Student: The target is an archaeal thiamine-binding protein of the MTH1187 family, and the binder is a nanobody.

Target sequence: MPLANVTVIPLGTGSTSLSKYIADCVKEIEKTGIKHTLTPFGSVLEGSLDEIFEVIKMIHEVPFKHGVMRVATLVNIDDRRDKKGSAEQKLKSVKDRLET

Starting nanobody: QVQLVESGGGLVQAGGSLRLSCAASGSTSSILLMGWYRQAPGKERELVAAIIVVYGVLPYADSVKGRFTISRDNAKNTVYLQMNSLKPEDTAVYYCAALLSSDYEYYWGQGTQVTVSS

Predicted structure:
Amino acid sequence: MPLANVTVIPLGTGSTSLSKYIADCVKEIEKTGIKHTLTPFGSVLEGSLDEIFEVIKMIHEVPFKHGVMRVATLVNIDDRRDKKGSAEQKLKSVKDRLET
Amino acid sequence: QVQLVESGGGLVQAGGSLRLSCAASGSTSSILLMGWYRQAPGKERELVAAIIVVYGVLPYADSVKGRFTISRDNAKNTVYLQMNSLKPEDTAVYYCAALLSSDYEYYWGQGTQVTVSS
């Protein structure tokens, strides 16, 4: 299961506090229902790659909605697939390909 | 918490050069970003250049690209802004900024005046 650490950095604001952007980012994450953990500097998201990137796009946009004109977003993804030999895992992967 | 101290500002003729320095002290291990903002009279503070510690130098403001260079001495928690080919439009108070990962807040220096005469 992919795990992402996401930090949204509003730039060019001239402000000390980023709390309103953090609060709105948290609201957007909660609307998605994705498993998450808040950290002092961002969020840890757990889900499929598609779910993670959808959430990243949503929270990256939050500062722009507040009139920020530049955002840098840092993303670290740990996608561990080194579980071996699971018949269920191999069978699920084959079934998924057959249904597409 | 960090304290930021700028130095290197002053009066210079157009076409000249200045080098600004910003030394960080205090809880510097959680610095995620350091950079330079500037504020001209009657204008909003604007980002000039920044370094994200784990990423590197971000693209410069268009108005300074090719003339200004940001660099960082990791061992001393110090960032520099080399300003070449200075123009009267570069006249501003230059502020050092740091974003800390520990509390996700920006910290600011007191500012250093740069004045470019024609």
């Amino acid at each position: 299961m992919p795990l992402a650490n996401v930090t949204v950095i509003p730039l060019g604001t001239g402000s000390t506090s980023l709390s309103k952007y953090i609060a709105d980012c948290v609201k957007e994450i909660e609307k998605t229902g994705i498993k998450h953990t808040l950290t002092p500097f961002g969020s840890v998201l757990e889900g499929s790659l598609d779910e993670i990137f959808e959430v990243i796009k949503m929270i990256h946009e939050v500062p722009f909605k507040h009139g920020v004109m530049r955002v840098a977003t840092l993303v670290n993804i740990d996608d561990r697939r080194d579980k071996k030999g699971s018949a269920e895992q191999k069978l699920k992967s084959v079934k998924d390909r057959l249904e597409t | 918490q960090v304290q930021l101290v700028e130095s290197g500002g002053g009066l210079v003729q157009a076409g000249g050069s200045l080098r600004l320095s910003c030394a960080a002290s205090g809880s510097t291990s959680s610095i995620l970003l350091m950079g330079w903002y500037r504020q001209a009279p009657g204008k909003e503070r604007e980002l000039v250049a920044a370094i994200i510690v784990v990423y590197g130098v971000l693209p410069y403001a268009d108005s300074v690209k090719g003339r200004f260079t940001i660099s960082r001495d990791n061992a001393k928690n110090t960032v520099y802004l080399q300003m070449n080919s200075l123009k009267p439009e570069d006249t501003a108070v230059y502020y050092c900024a740091a974003l800390l990962s520990s509390d996700y807040e920006y910290y600011w220096g007191q500012g250093t005046q740069v004045t470019v005469s024609s």

Numbering each chain sequentially, where is the site?

Tutor: It spans the target's strand residues Thr7, Ile9, Arg70 and Leu74, the loop from Leu11 to Ser17, helical Leu18 and Ile22, and a loop bearing Pro40 and Phe41. The nanobody meets it with all three CDR loops and some framework. All structures and outcomes here are computed, so experiments could disagree.

Student: Each trial mutates the baseline, the best nanobody so far. Rate Leu33Ile + Leu58Asn + Tyr106Pro: helps, hurts, or neutral?

Tutor: It is predicted to hurt badly, with no reliable pose. In the baseline, CDR1's Leu33 only grazes the target, and CDR2's Leu58 rests on target Leu11. CDR3's Tyr106 does more: its side chain hydrogen-bonds to the backbone of target Pro10, its backbone pairs with Thr16, and it packs against Thr16 and Leu18. Proline lacks both the hydroxyl and a backbone NH, making it a plausible culprit.

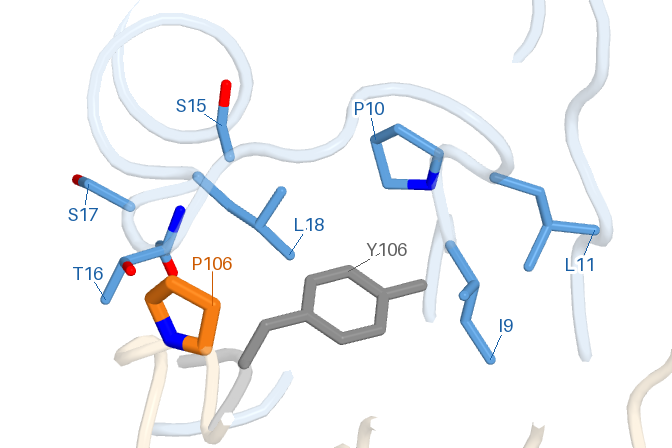
Tyr106Pro overlaid on the baseline pose near target Pro10, Thr16 and Leu18, with the old side chain gray, the new one orange and target residues blue. Here and below, any dashes link polar atoms that lie close in one sampled model; the text counts only contacts that most of the models share.

Student: What is the expected effect of Asp103Met + Tyr104Leu + Tyr106His?

Tutor: Binding is expected to diminish sharply, again without a dependable pose. Asp103 hardly reaches the target, but Tyr104 bonds to the backbone of target Val8 and lies against Leu18, Ile22 and Phe41. Leucine cannot make that side-chain bond, and histidine is shorter than Tyr106, so two anchors may fail together.

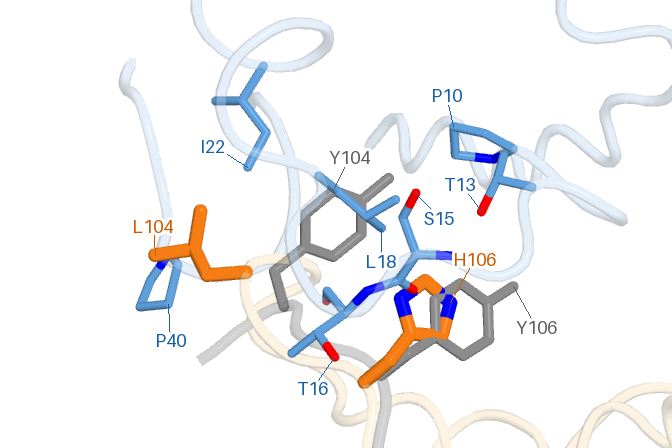
Tyr104Leu and Tyr106His overlaid on the baseline pose near target Pro10, Leu18 and Ile22.

Student: Does Ser101Gln + Ser102Gly + Asp103Glu weaken or strengthen the grip?

Tutor: The prediction is that it weakens it. Gln101 keeps serine's contact with target Phe41, Gly102 gains a backbone bond to Pro40, and Glu103 finds no lasting partner. The binder's Tyr104 trades its bond to target Val8 for backbone pairing with Leu18. These mixed changes don't clearly explain the decline.

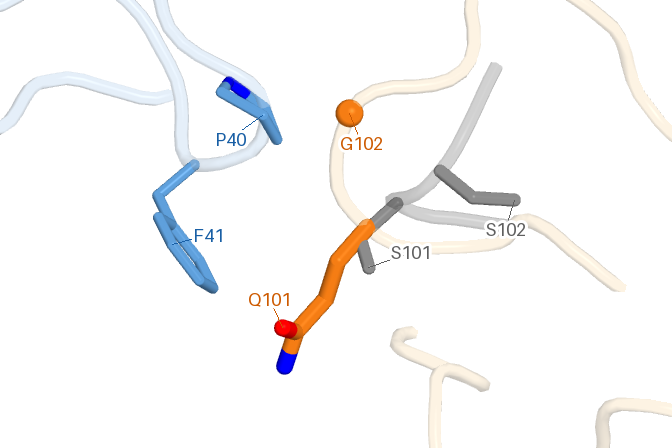
Ser101Gln and Ser102Gly beside target Pro40 and Phe41.

Student: Summarise the binding consequence of Ser101Trp + Tyr104Ile.

Tutor: Enhanced binding is predicted, and this becomes the baseline. Where Ser101 touched target Phe41, the larger Trp101 reaches Thr7. Ile104 gives up the bond to target Val8, but pairs with Leu18's backbone and packs against Ser19, Ile22, Pro40 and Phe41. The binder's Leu99 moves from target Ile9 to Leu18 and Phe41. CDR3 may fit this largely nonpolar patch better, though neither mutation can take sole credit.

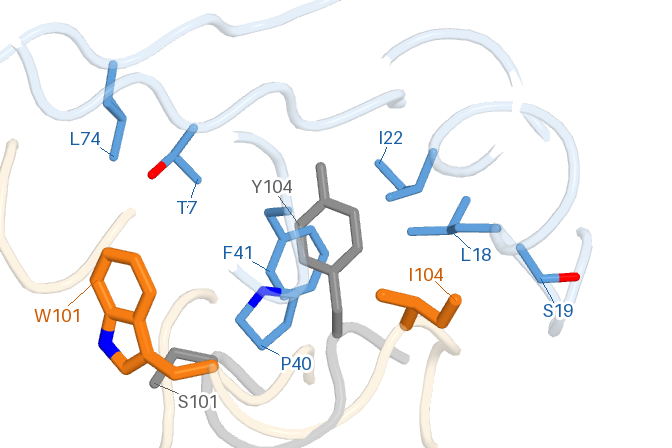
Ser101Trp and Tyr104Ile among target Thr7, Leu18, Ile22, Pro40 and Phe41.

Student: Say we engineered Leu100Ile + Ile104Leu + Tyr106His. Gain, loss, or no real change?

Tutor: A large predicted loss, with a shifted pose. His106 still touches target Leu18 but loses the bonds to Pro10 and Thr16. Leu104 keeps its backbone pairing yet leaves target Pro40 and Phe41, and Ile100 loses a faint contact with Phe41. Similar-looking side chains apparently need not preserve the fit.

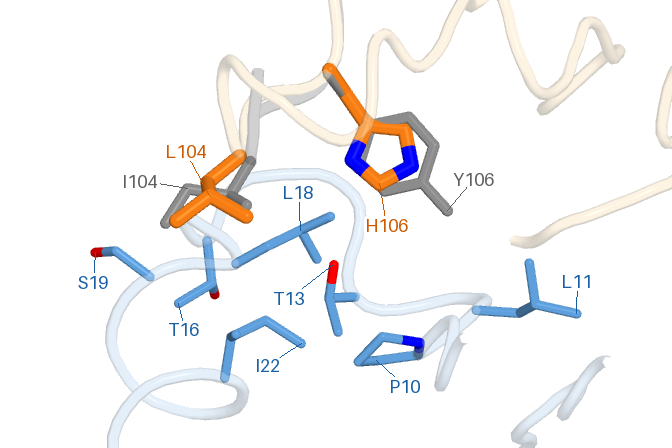
Ile104Leu and Tyr106His near target Pro10, Thr16, Leu18 and Ile22.

Student: How would you rate Leu32Ile + Leu33Ile + Tyr106Ile?

Tutor: It hurts greatly in the prediction, and no convincing pose emerges. CDR1's Leu32 lies against target Ile9 and Phe41, a fit that isoleucine's earlier branching could disturb. Ile106 stays hydrophobic but has no hydroxyl to offer target Pro10.

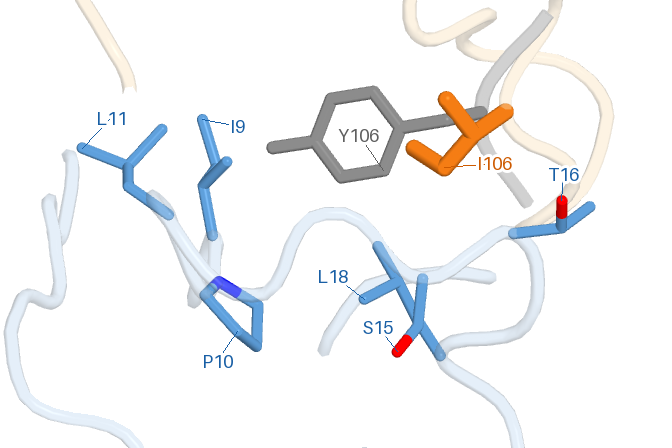
Tyr106Ile overlaid on the baseline pose near target Pro10, Thr16 and Leu18.

Student: What should I expect from Leu33Asp + Tyr106Gln?

Tutor: Much weaker predicted binding, in a different pose. Asp33 touches target Phe41, whereas leucine brushed Ile9 and Leu11. Gln106 abandons target Pro10, Thr16 and Leu18, bonding to Leu38's backbone and touching Pro40 instead. New contacts need not compensate for losing the original arrangement.

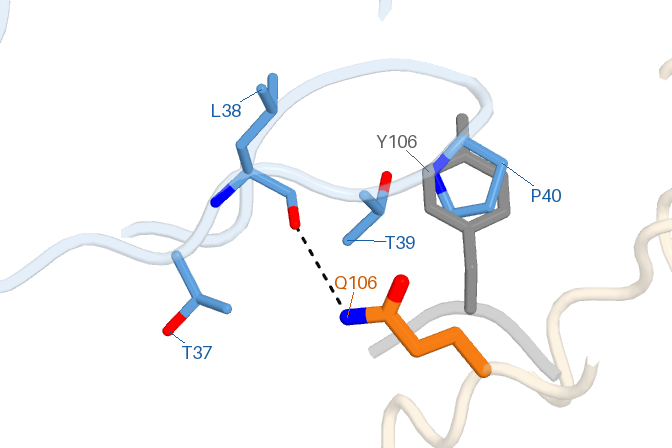
Tyr106Gln near target Leu38 and Pro40, with the old binder overlaid on the new pose.

Student: Is the grip stronger or weaker with Leu58Trp + Trp101Ile + Asp103Ser?

Tutor: Far weaker, as modelled. Trp58 packs against target Leu11 and Ala72, engaging more than leucine did, but Ile101 swaps Thr7 for Phe41 and Ser103 has no stable contact. The binder's framework Tyr37 also moves its hydrogen bond from the backbone of target Gly12 to that of Leu11. The added bulk may displace the nanobody along this loop, or losing Trp101 may be the cost.

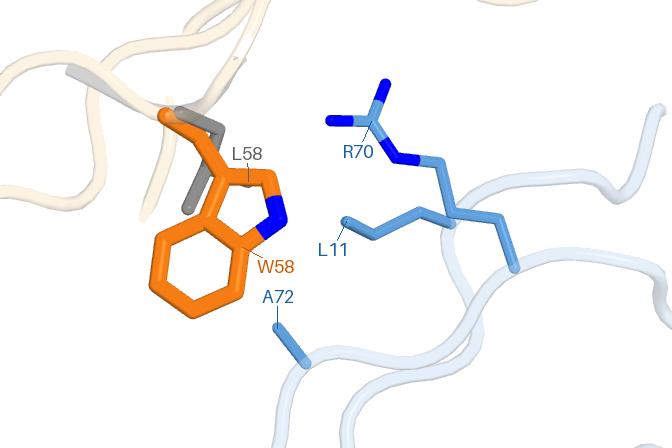
Leu58Trp beside target Leu11, Arg70 and Ala72.

Student: Sum up Tyr55Gly + Pro59Val + Tyr106Asp.

Tutor: Greatly reduced predicted binding, with no trustworthy pose. In CDR2, Tyr55 only skims target Leu74, while Pro59's backbone bonds to Arg70. Glycine and valine could loosen that part of the binder, and Asp106 would put a short, charged group where an aromatic ring meets target Leu18.

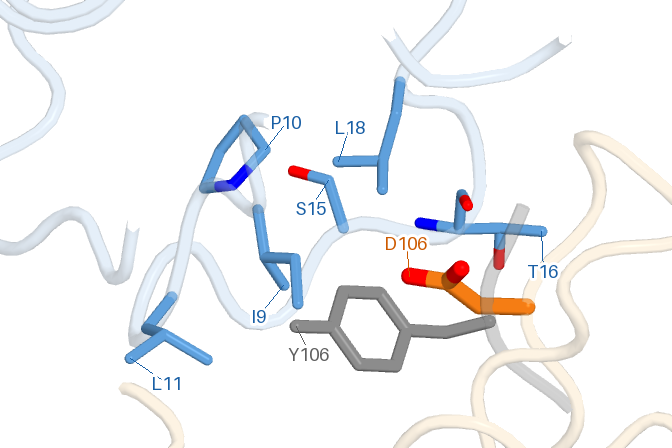
Tyr106Asp overlaid on the baseline pose near target Pro10, Thr16 and Leu18.

Student: Would Ile52Trp + Leu99Thr bring a gain or a loss?

Tutor: A heavy predicted loss, leaving the pose uncertain. CDR2's Ile52 sits against target Ile9 and Leu74, where tryptophan may be too large. Threonine is smaller and more polar than Leu99, so it probably covers target Leu18 and Phe41 less well.

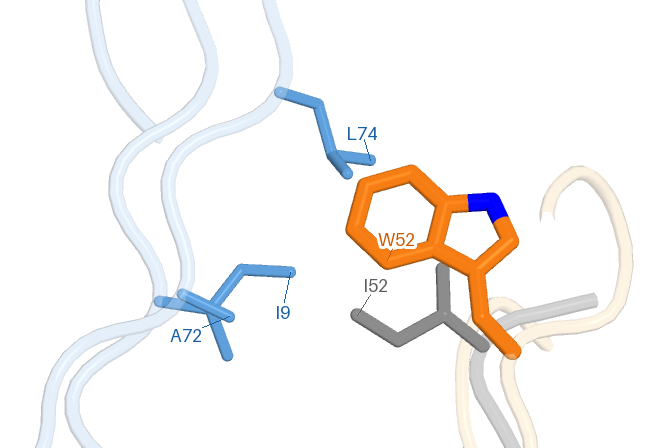
Ile52Trp overlaid on the baseline pose near target Ile9, Ala72 and Leu74.

Student: Does Leu100Tyr + Ile104Thr + Glu105Ser help or hurt?

Tutor: It is predicted to help, and all three mutations enter the baseline. Tyr100, like leucine, only grazes target Phe41, and Ser105 keeps glutamate's contact with Thr16. Thr104 retains the backbone pairing with target Leu18 and the packing on Pro40 and Phe41, while exchanging Ser19 and Ile22 for Leu18. Threonine preserves isoleucine's branching with less bulk, which may suit the space, but such modest contact changes don't identify the cause.

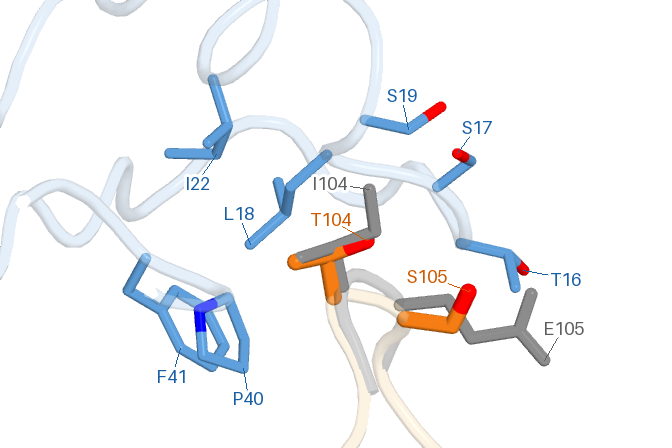
Ile104Thr and Glu105Ser near target Thr16, Leu18, Pro40 and Phe41.

Student: What is the expected effect of Leu32Asn + Tyr106Gly?

Tutor: Binding is expected to fall steeply, and no pose is credible. Asn32 brings a polar amide to the position facing target Ile9 and Phe41. Gly106 could in principle still pair with target Thr16's backbone, but has no side chain for Pro10 or Leu18.

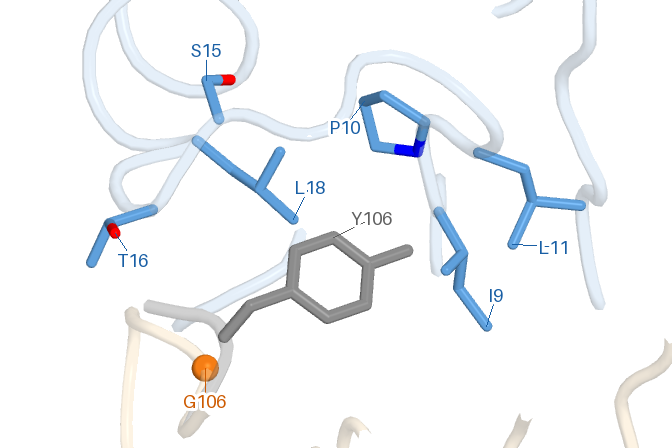
Tyr106Gly overlaid on the baseline pose near target Pro10, Thr16 and Leu18.

Student: Does Val54Ile + Ser105Asp + Tyr106Phe strengthen or weaken the grip?

Tutor: It weakens the predicted grip severely, with no settled pose. Val54 scarcely meets target Leu74, and Asp105 adds a charge where serine touches Thr16. Phe106 keeps the ring and drops only the hydroxyl, suggesting that the bond to target Pro10 matters, although the accompanying mutations prevent a clean test.

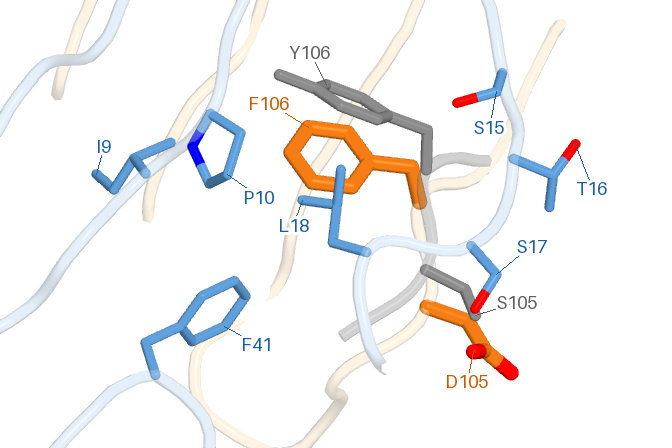
Ser105Asp and Tyr106Phe overlaid on the baseline pose near target Pro10, Thr16 and Leu18.

Student: Summarise the consequence of Leu33Trp + Ile52Leu + Tyr106Glu.

Tutor: Predicted binding is much reduced, and the model cannot place the nanobody reliably. Trp33 adds bulk near target Ile9 and Leu11, and Leu52 reshapes the side chain meeting Ile9 and Leu74. Glu106, normally ionised, cannot donate tyrosine's hydrogen bond to the backbone of target Pro10.

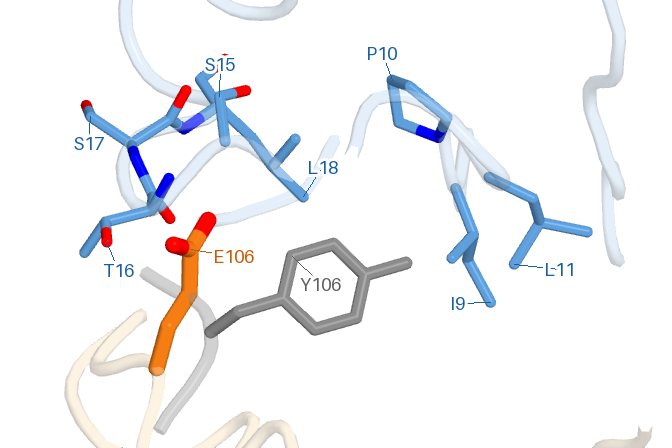
Tyr106Glu overlaid on the baseline pose near target Pro10, Thr16 and Leu18.

Student: Say we introduced Ile52Trp + Leu58Asp + Leu99Ile. Gain or loss?

Tutor: A large predicted loss, without a reliable pose. Tryptophan again may crowd target Ile9 and Leu74. Asp58 replaces a nonpolar partner of target Leu11 with a charge, and Ile99 alters the shape facing Leu18 and Phe41. Any of these could contribute.

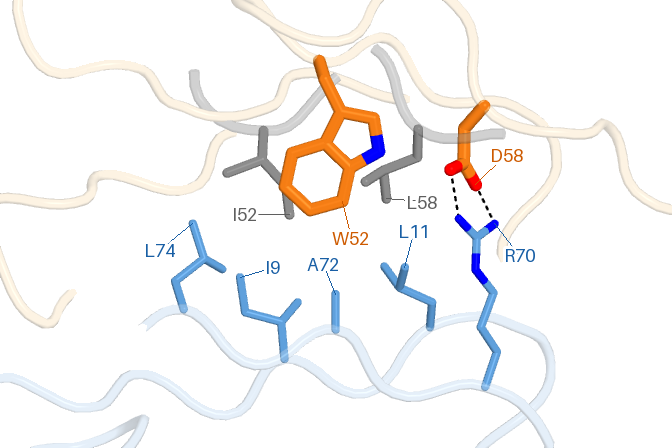
Ile52Trp and Leu58Asp near target Ile9, Leu11, Arg70 and Leu74.

Student: Rate Pro59Leu + Thr104Ile.

Tutor: It is predicted to hurt. Leu59 loses proline's backbone bond to target Arg70, though the binder's Tyr60 picks one up. The binder's Ile52 also leaves target Ile9, and its Leu58 leaves Leu11. Ile104 keeps its backbone pairing and the contacts with target Pro40 and Phe41, packing on Ser19 instead of Leu18. Since isoleucine served here before, I suspect the rearranged CDR2, but reversing Thr104 may also cost something.

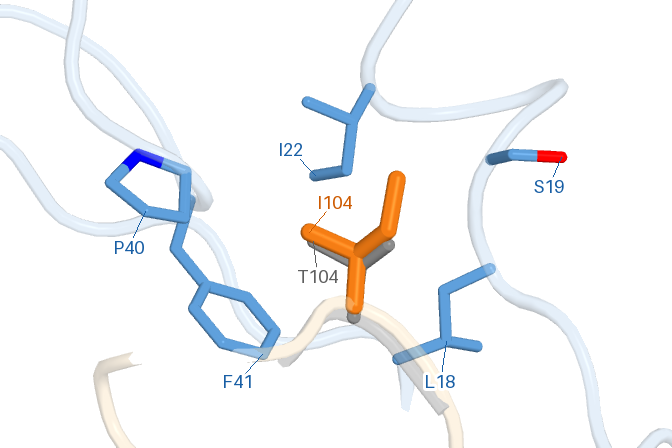
Thr104Ile among target Leu18, Ser19, Pro40 and Phe41.

Student: What is expected of Leu58Met + Thr104Tyr + Ser105Glu?

Tutor: Strongly diminished binding is expected. Met58 fails to hold target Leu11, and Glu105 slips off Thr16. Tyr104 bonds to the backbone of target Pro40 and reaches Ile22, but loses Phe41 and the backbone pairing with Leu18. The binder's Tyr37 again moves from target Gly12 to Leu11. Tyr104 and Glu105 were both in the starting design, so their effect may depend on neighbours such as Trp101.

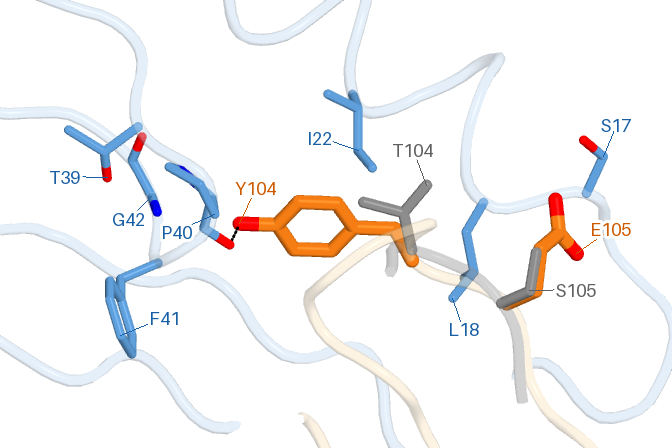
Thr104Tyr and Ser105Glu near target Ser17, Leu18, Ile22 and Pro40.

Student: Which design comes out best overall?

Tutor: The one carrying Leu100Tyr + Ser101Trp + Tyr104Thr + Glu105Ser, all in CDR3. It is predicted to bind better than the start, with a confidently modelled interface.

Final nanobody: QVQLVESGGGLVQAGGSLRLSCAASGSTSSILLMGWYRQAPGKERELVAAIIVVYGVLPYADSVKGRFTISRDNAKNTVYLQMNSLKPEDTAVYYCAALYWSDTSYYWGQGTQVTVSS

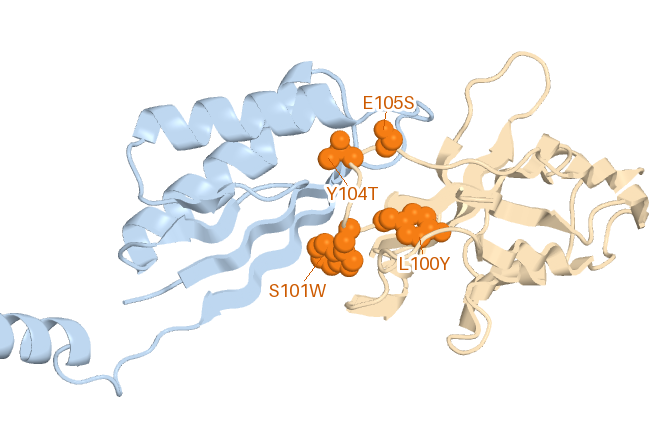
The final complex, with the target pale blue, the binder pale orange and side chains that differ from the start as orange spheres.

Student: What does this target want from a binder?

Tutor: The predictions favor tyrosine at binder position 106, with a hydroxyl for the backbone of target Pro10, a ring against Leu18 and backbone pairing with Thr16. Every variant replacing it fares far worse, though always with other mutations present.

Nearby, they favor a compact, branched threonine or isoleucine at 104, pairing with target Leu18 and touching Pro40 and Phe41, together with Trp101 reaching Thr7. Ser105 suffices against target Thr16.

They also favor keeping the binder's aliphatic Leu32, Ile52, Leu58 and Leu99 over the target's nonpolar Ile9, Leu11, Leu18, Phe41 and Leu74. Binder Tyr37 should keep its bond to target Gly12, and Pro59 its bond to Arg70. Avoid polar groups or much larger rings at those aliphatic positions, and don't assume that leucine and isoleucine are interchangeable.